Client: The target is the restriction system protein Mrr-like N-terminal domain-containing protein from Actinomycetes bacterium.

Target sequence: MTEKWPTSAELTEAFLRVLSRSGGSATVTELDLGVIEEIKLSTTLLAVKRSGNRGEIQYRLAWVRTKAKQNGLVTREADRNWKITDKGQAQVK

Starting nanobody, numbered sequentially along the chain: QVQLQESGGGLVQPGGSLRLSCAASGSISSIFLMGWYRQPPGKQREWVATIYRSGSIDYADSVKGRFAISRDNAKNTVYLQMNDLKPEDTAVYYCNALRGMPLSWGQGTQVTVSS

Consultant: All structures and binding effects here are computed estimates, which only experiments could confirm.

Client: The first trial changes the binder's methionine 101 to phenylalanine, in CDR3. Met101 touches the target's Ile36, Leu46 and Gln58. What happens?

Consultant: The edit is predicted to boost binding. Phe101 keeps those contacts and adds the target's Ile57, while the binder's Pro102 reaches the target's Asn53. A rigid ring probably covers this largely hydrophobic patch better than a flexible chain. Phe101 joins the parent sequence, the best design so far.

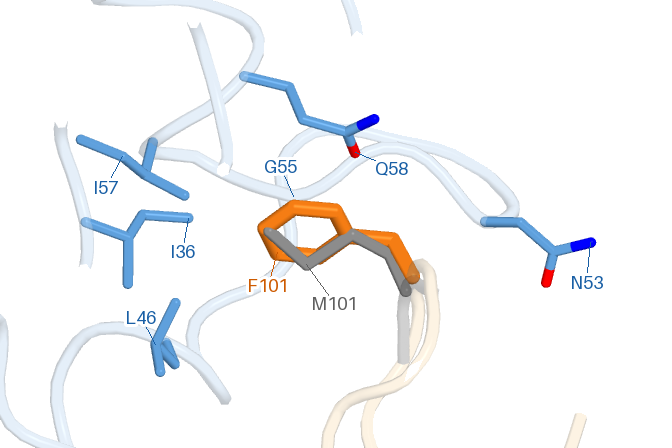
Methionine 101 to phenylalanine, with the old side chain gray, the new one orange, and target residues including Ile36, Leu46, Ile57 and Gln58 blue. Dashes in these pictures mark polar contacts in a single prediction; the description keeps to bonds found in a majority of the models.

Client: What about leucine 98 to tyrosine, also in CDR3? Leu98 rests against the target's Leu46.

Consultant: Predicted affinity increases, so Tyr98 is kept. It spans the target's Leu33, Ile36 and Leu46, suggesting that the larger ring fills more hydrophobic space. The binder's Phe101 shifts from Ile36 and Leu46 toward the target's Ala47, Val48 and Lys49, and the binder's Ser56 loses a hydrogen bond to the target's Lys40.

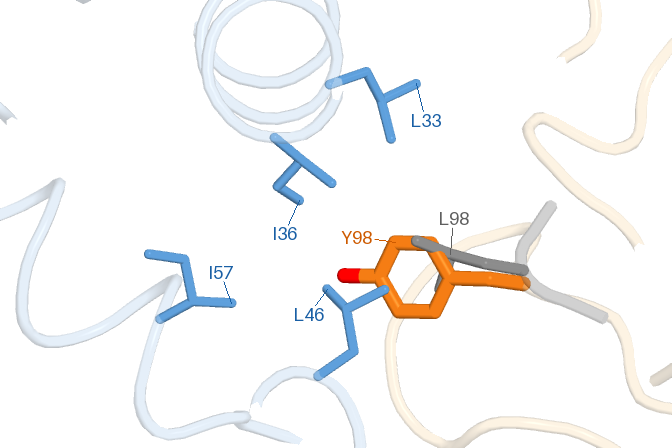
Leucine 98 to tyrosine, near the target's Leu33, Ile36, Leu46 and Ile57.

Client: Further along CDR3, Leu103 meets the target's Thr43, Leu46 and Ala47. How does leucine 103 to valine fare?

Consultant: Computed binding goes up, and the edit carries forward. Valine keeps the same partners. Elsewhere, the binder's Asn96 and Trp105 now touch Thr43, and its Tyr37 gains a hydrogen bond to the target's Thr44. The shorter side chain may let its neighbors settle closer.

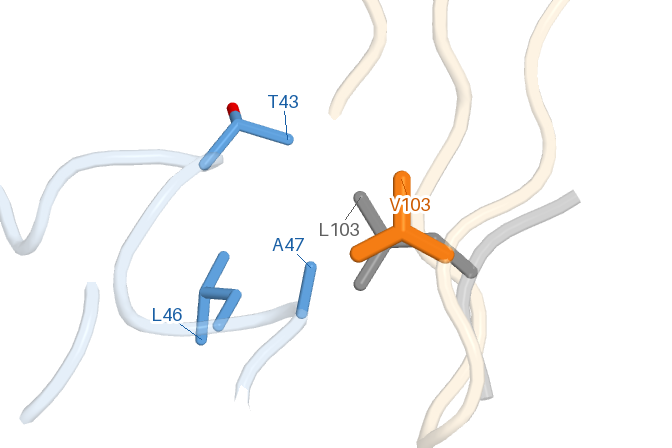
Leucine 103 to valine, beside the target's Thr43, Leu46 and Ala47.

Client: In CDR2, Ser56 only grazes the target's Glu37. What does serine 56 to asparagine do?

Consultant: It is predicted to boost binding. Asn56 forms a hydrogen bond with Glu37, plausibly because its amide reaches farther than serine's hydroxyl to donate to the carboxylate. It enters the parent sequence.

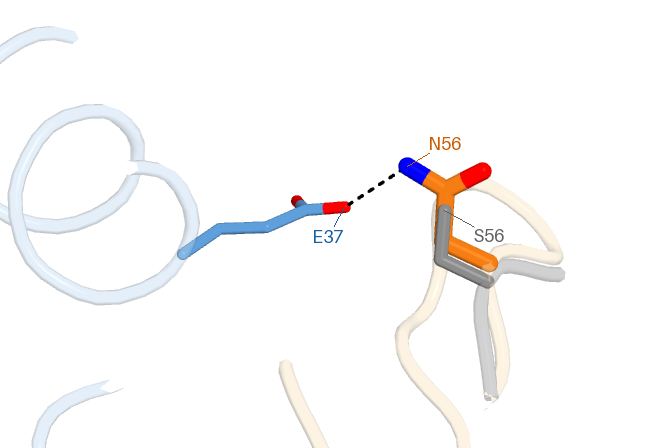
Serine 56 to asparagine, with the target's Glu37.

Client: And tyrosine 98 to phenylalanine? In the current parent sequence, Tyr98 lies against the target's Ile36 and Leu46.

Consultant: Predicted affinity decreases, so tyrosine stays. Phe98 holds Leu46 but loses Ile36, and the binder's Phe101 moves from the target's Ala47, Lys49 and Asn53 toward Leu46 and Gln58. Tyrosine's hydroxyl may help position the ring, although it shows no hydrogen bond to the target.

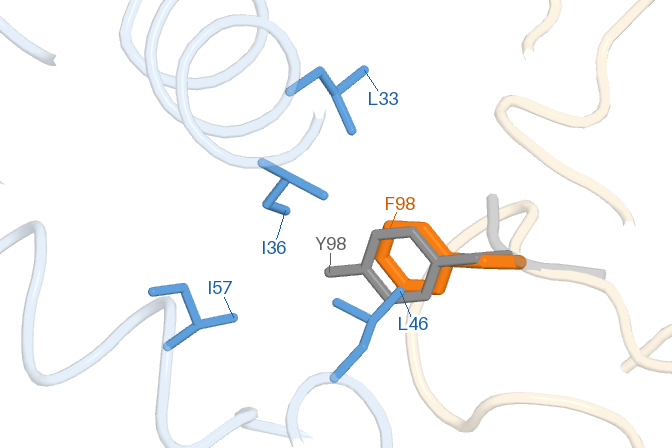
Tyrosine 98 to phenylalanine, among the target's Leu33, Ile36, Leu46 and Ile57.

Client: Ser54 in CDR2 hydrogen-bonds to the target's Glu37. What comes of serine 54 to glutamine?

Consultant: Computed binding goes down, and the edit is dropped. Gln54 makes no lasting contact with the target. Glutamine can donate hydrogen bonds, but it is probably too long and flexible for a partner this close.

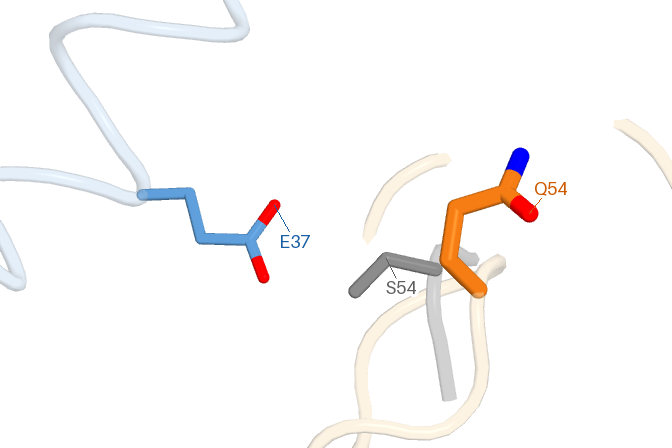
Serine 54 to glutamine, near the target's Glu37.

Client: Suppose we change tyrosine 98 to threonine, replacing the ring that meets the target's Ile36 and Leu46.

Consultant: Predicted affinity decreases sharply, and the nanobody adopts a different pose, with Thr98 touching the target's Leu33 instead. A small polar residue seems unable to fill the space that held the original arrangement together. The parent sequence keeps Tyr98.

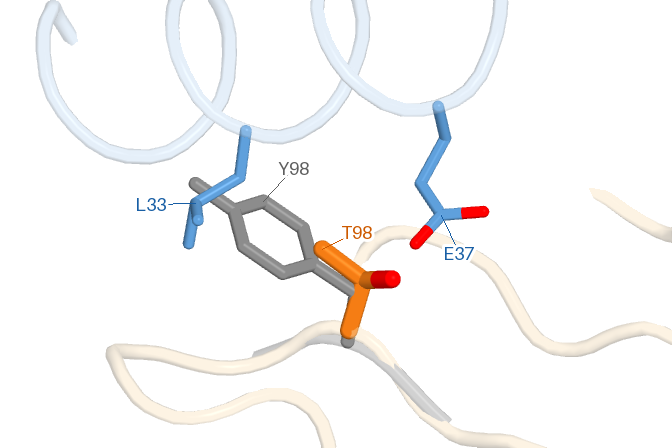
Tyrosine 98 to threonine, with the old binder laid onto the new pose and the target's Leu33 and Glu37 drawn.

Client: This trial combines serine 54 to threonine, glycine 100 to asparagine and proline 102 to asparagine. Ser54 hydrogen-bonds to the target's Glu37, while Gly100 and Pro102 in CDR3 have no stable contact. What is the result?

Consultant: Together they are predicted to boost binding, and all three are kept. Thr54 retains the hydrogen bond and also nestles against Glu37. Asn102 hydrogen-bonds to the target's Lys49, while Asn100 finds no steady partner.

The binder's Trp47 now touches the target's Met1, its Asn96 hydrogen-bonds to the target's Thr43, and its Phe101 trades side contacts with Ala47, Lys49 and Asn53 for the target's Thr29. The added polar contacts may help, but no single edit can take the credit.

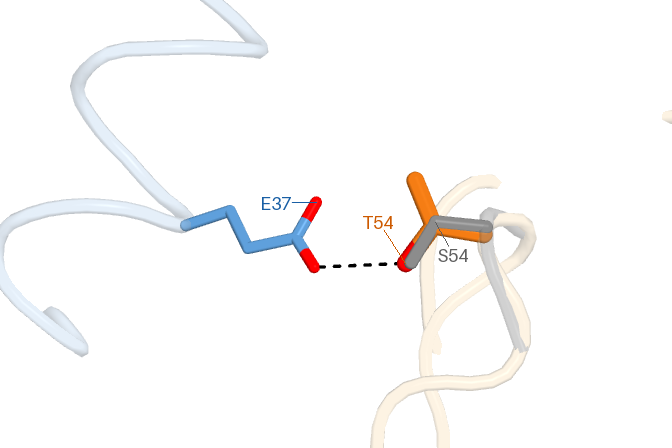
Serine 54 to threonine, beside the target's Glu37.

Client: Phe32 in CDR1 covers the target's Leu33, Ile36 and Glu37. How about phenylalanine 32 to lysine?

Consultant: That is predicted to diminish binding greatly, and it is rejected. No reliable pose emerges, so there are no new contacts to interpret. Lysine could in principle pair with Glu37, but the ring's cover of Leu33 and Ile36 likely matters more.

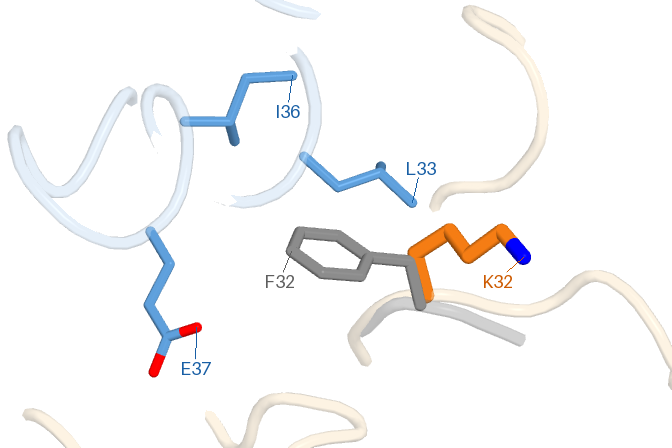
Phenylalanine 32 to lysine, with the target's Leu33, Ile36 and Glu37.

Client: The binder's own Leu33, also in CDR1, just brushes the target's Thr43 and Leu46. What does leucine 33 to tyrosine give?

Consultant: Computed binding goes down steeply, so leucine remains. Tyr33 touches Leu46 and hydrogen-bonds to Thr43, and the binder's Tyr37 also gains a bond to Thr43. However, the binder's Trp47, Asn96 and Phe101 lose packing with the target's Met1, Thr43 and Thr29, respectively. The bulky ring may earn its contacts by displacing the rest of the interface.

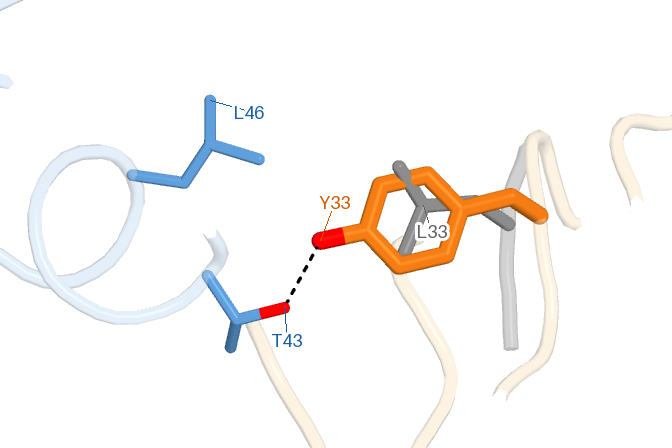
Leucine 33 to tyrosine, near the target's Thr43 and Leu46.

Client: What about tyrosine 52 to serine? This CDR2 ring leans on the target's Glu37.

Consultant: Predicted affinity decreases markedly, and the complex has no dependable pose. Serine preserves a hydroxyl but not the ring, so the broad surface against Glu37 is probably what counts. Tyr52 stays.

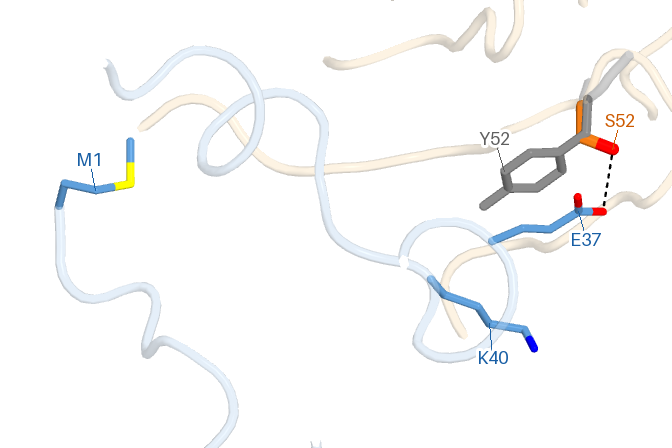
Tyrosine 52 to serine, with the target's Met1, Glu37 and Lys40.

Client: How does tyrosine 98 to tryptophan affect the site where Tyr98 meets the target's Ile36 and Leu46?

Consultant: It is predicted to diminish binding substantially and is not kept. Trp98 touches Leu46 and the target's Ala47 but leaves Ile36. The binder's Phe32 loses the target's Glu37, and its Tyr37 and Asn96 lose their existing hydrogen bonds to the target's Thr43. New contacts, including a different Tyr37 bond to Thr43, apparently cannot compensate. The double ring may be too wide for the site.

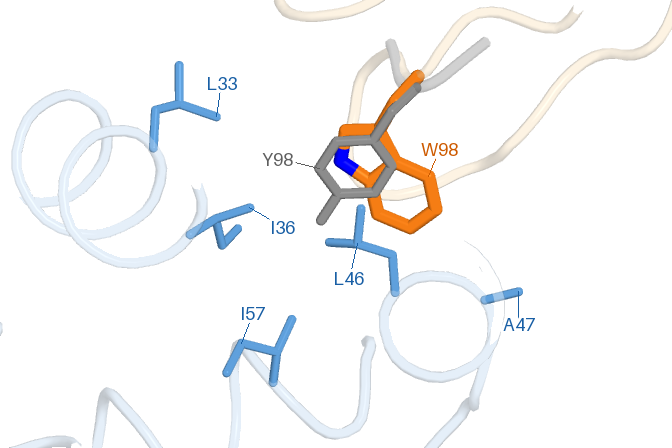
Tyrosine 98 to tryptophan, among the target's Leu33, Ile36, Leu46, Ala47 and Ile57.

Client: Phe101 now touches the target's Thr29, Asp32, Leu33 and Gln58, and its backbone hydrogen-bonds to Lys49. What follows from phenylalanine 101 to tyrosine?

Consultant: Computed binding is essentially unchanged, so the parent sequence keeps phenylalanine. Tyr101 adds a hydrogen bond to Asp32 and retains Gln58 and the backbone bond, but loses Thr29 and Leu33. The polar gain may simply offset the lost packing.

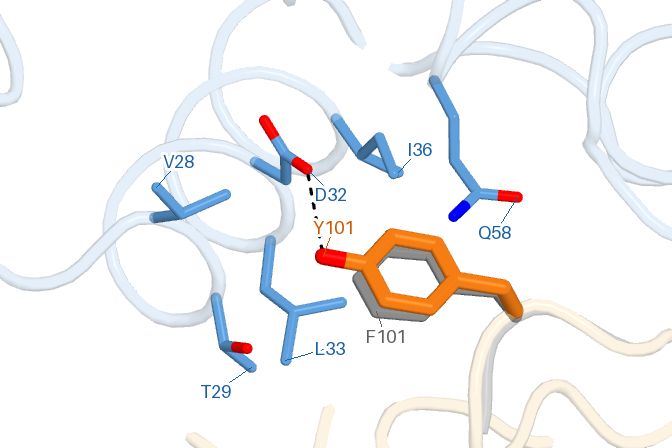
Phenylalanine 101 to tyrosine, with target residues including Thr29, Asp32, Leu33 and Gln58.

Client: And tyrosine 98 to isoleucine, putting a branched hydrophobic residue where the ring touches the target's Ile36 and Leu46?

Consultant: Predicted affinity decreases by a large margin, and the edit is discarded. Ile98 reaches only Leu46. The binder's Phe101 moves from the target's Thr29 to Ile36 and Ile57, and contacts with the target's Met1 and Thr43 are lost or rearranged. Hydrophobicity without tyrosine's reach and shape appears insufficient.

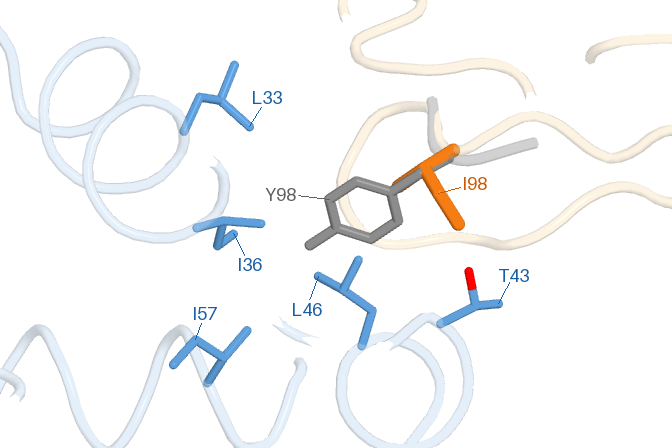
Tyrosine 98 to isoleucine, with target residues including Ile36, Thr43, Leu46 and Ile57.

Client: Val103 sits against the target's Thr43, Leu46 and Ala47. What does valine 103 to leucine do in this parent sequence?

Consultant: Computed binding goes down, so valine stays. Leu103 touches only Thr43. The binder's Phe101 gains the target's Ile36, but its Asn96 lets go of Thr43 and its Trp47 leaves the target's Met1. As in the earlier comparison, the compact residue seems to allow a closer fit.

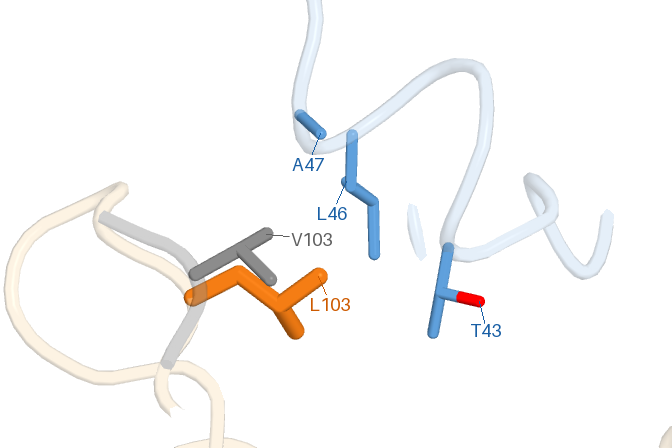
Valine 103 to leucine, beside the target's Thr43, Leu46 and Ala47.

Client: Asp58 in CDR2 touches the target's Lys40 and forms a salt bridge with it. What about aspartate 58 to valine?

Consultant: Predicted affinity holds about level, and Asp58 is retained. Valine gives up the salt bridge but still contacts Lys40. The charge pair may contribute little overall, as often happens when water competes for both partners.

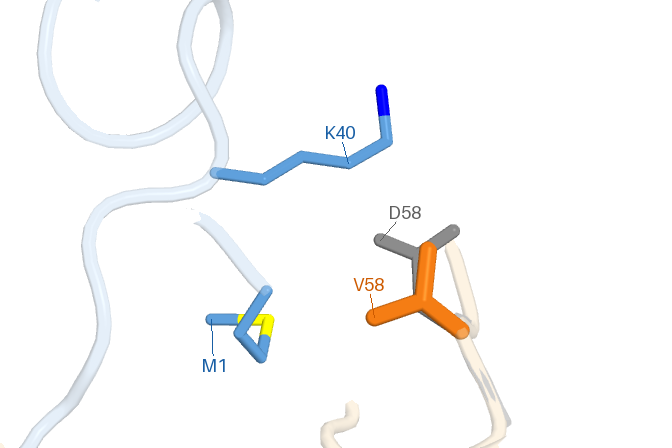
Aspartate 58 to valine, near the target's Met1 and Lys40.

Client: What happens with tyrosine 52 to glutamate, where the ring rests on the target's Glu37?

Consultant: The edit is predicted to diminish binding severely and is set aside. No trustworthy pose is found. As with serine, losing the ring is a likely cause, and a negative charge beside Glu37 could add repulsion.

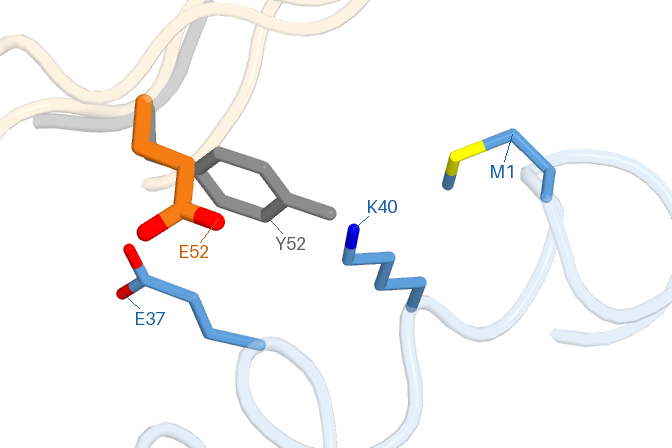
Tyrosine 52 to glutamate, with the variant laid onto the earlier design's pose near the target's Met1, Glu37 and Lys40.

Client: And tyrosine 98 to lysine, at the contact with the target's Ile36 and Leu46?

Consultant: Computed binding goes down drastically, with no convincing pose, so Tyr98 remains. Lysine removes the ring and would probably place a charge among hydrophobic side chains, where it is costly to bury.

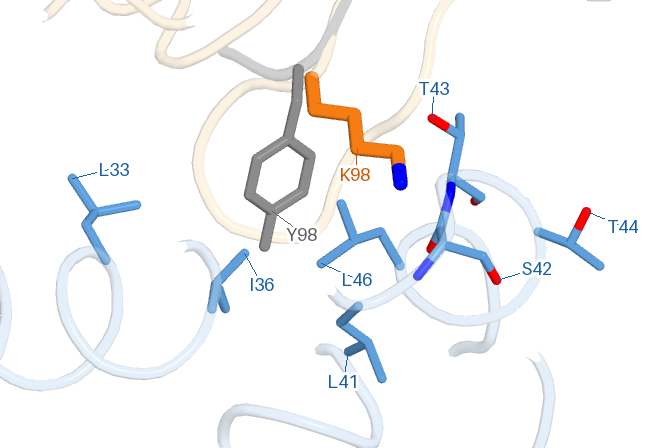
Tyrosine 98 to lysine, with the variant laid onto the earlier design's pose near target residues including Leu33, Ile36 and Leu46.

Client: Which design comes out best overall?

Consultant: The one carrying Thr54, Asn56, Tyr98, Asn100, Phe101, Asn102 and Val103. Its predicted affinity is far above that of the starting nanobody, and its interface is modelled with confidence.

Its sequence is: QVQLQESGGGLVQPGGSLRLSCAASGSISSIFLMGWYRQPPGKQREWVATIYRTGNIDYADSVKGRFAISRDNAKNTVYLQMNDLKPEDTAVYYCNAYRNFNVSWGQGTQVTVSS

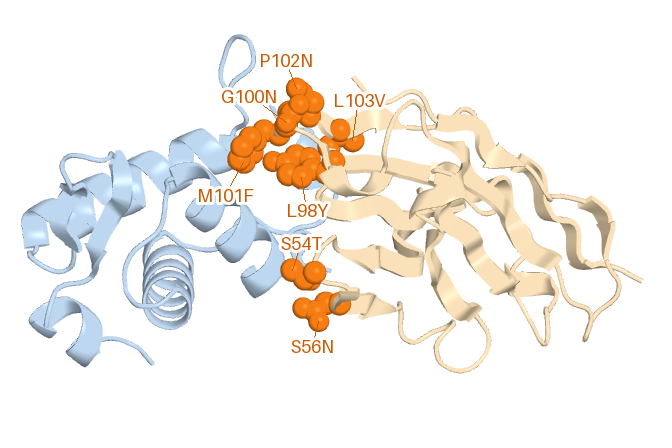
The whole final complex, with the target pale blue, the binder pale orange and the side chains that differ from the start as orange spheres.

Client: So what does this target want from a binder?

Consultant: The predictions favor well-fitted aromatic rings over the target's helical Leu33, Ile36 and Leu46. On the binder, that means phenylalanine at 32 and specifically tyrosine at 98, where smaller, larger and charged replacements all fare worse. Position 101 accepts phenylalanine or tyrosine near the target's Asp32 and Gln58.

Around the target's Glu37, they favor the binder's Tyr52 ring with short hydrogen-bond donors: serine or threonine at 54 and asparagine at 56. Near the target's Thr43, a compact valine at 103 appears to leave room for the binder's Tyr37, Asn96 and Trp105. The binder's Asn102 bonds to the target's Lys49, though its separate value is untested, and the salt bridge from position 58 looks dispensable.

The predictions argue against charged replacements for the rings at 32, 52 and 98, a long side chain at 54, and extra bulk at 33 or 103. A new hydrogen bond seems to help only when the surrounding packing survives.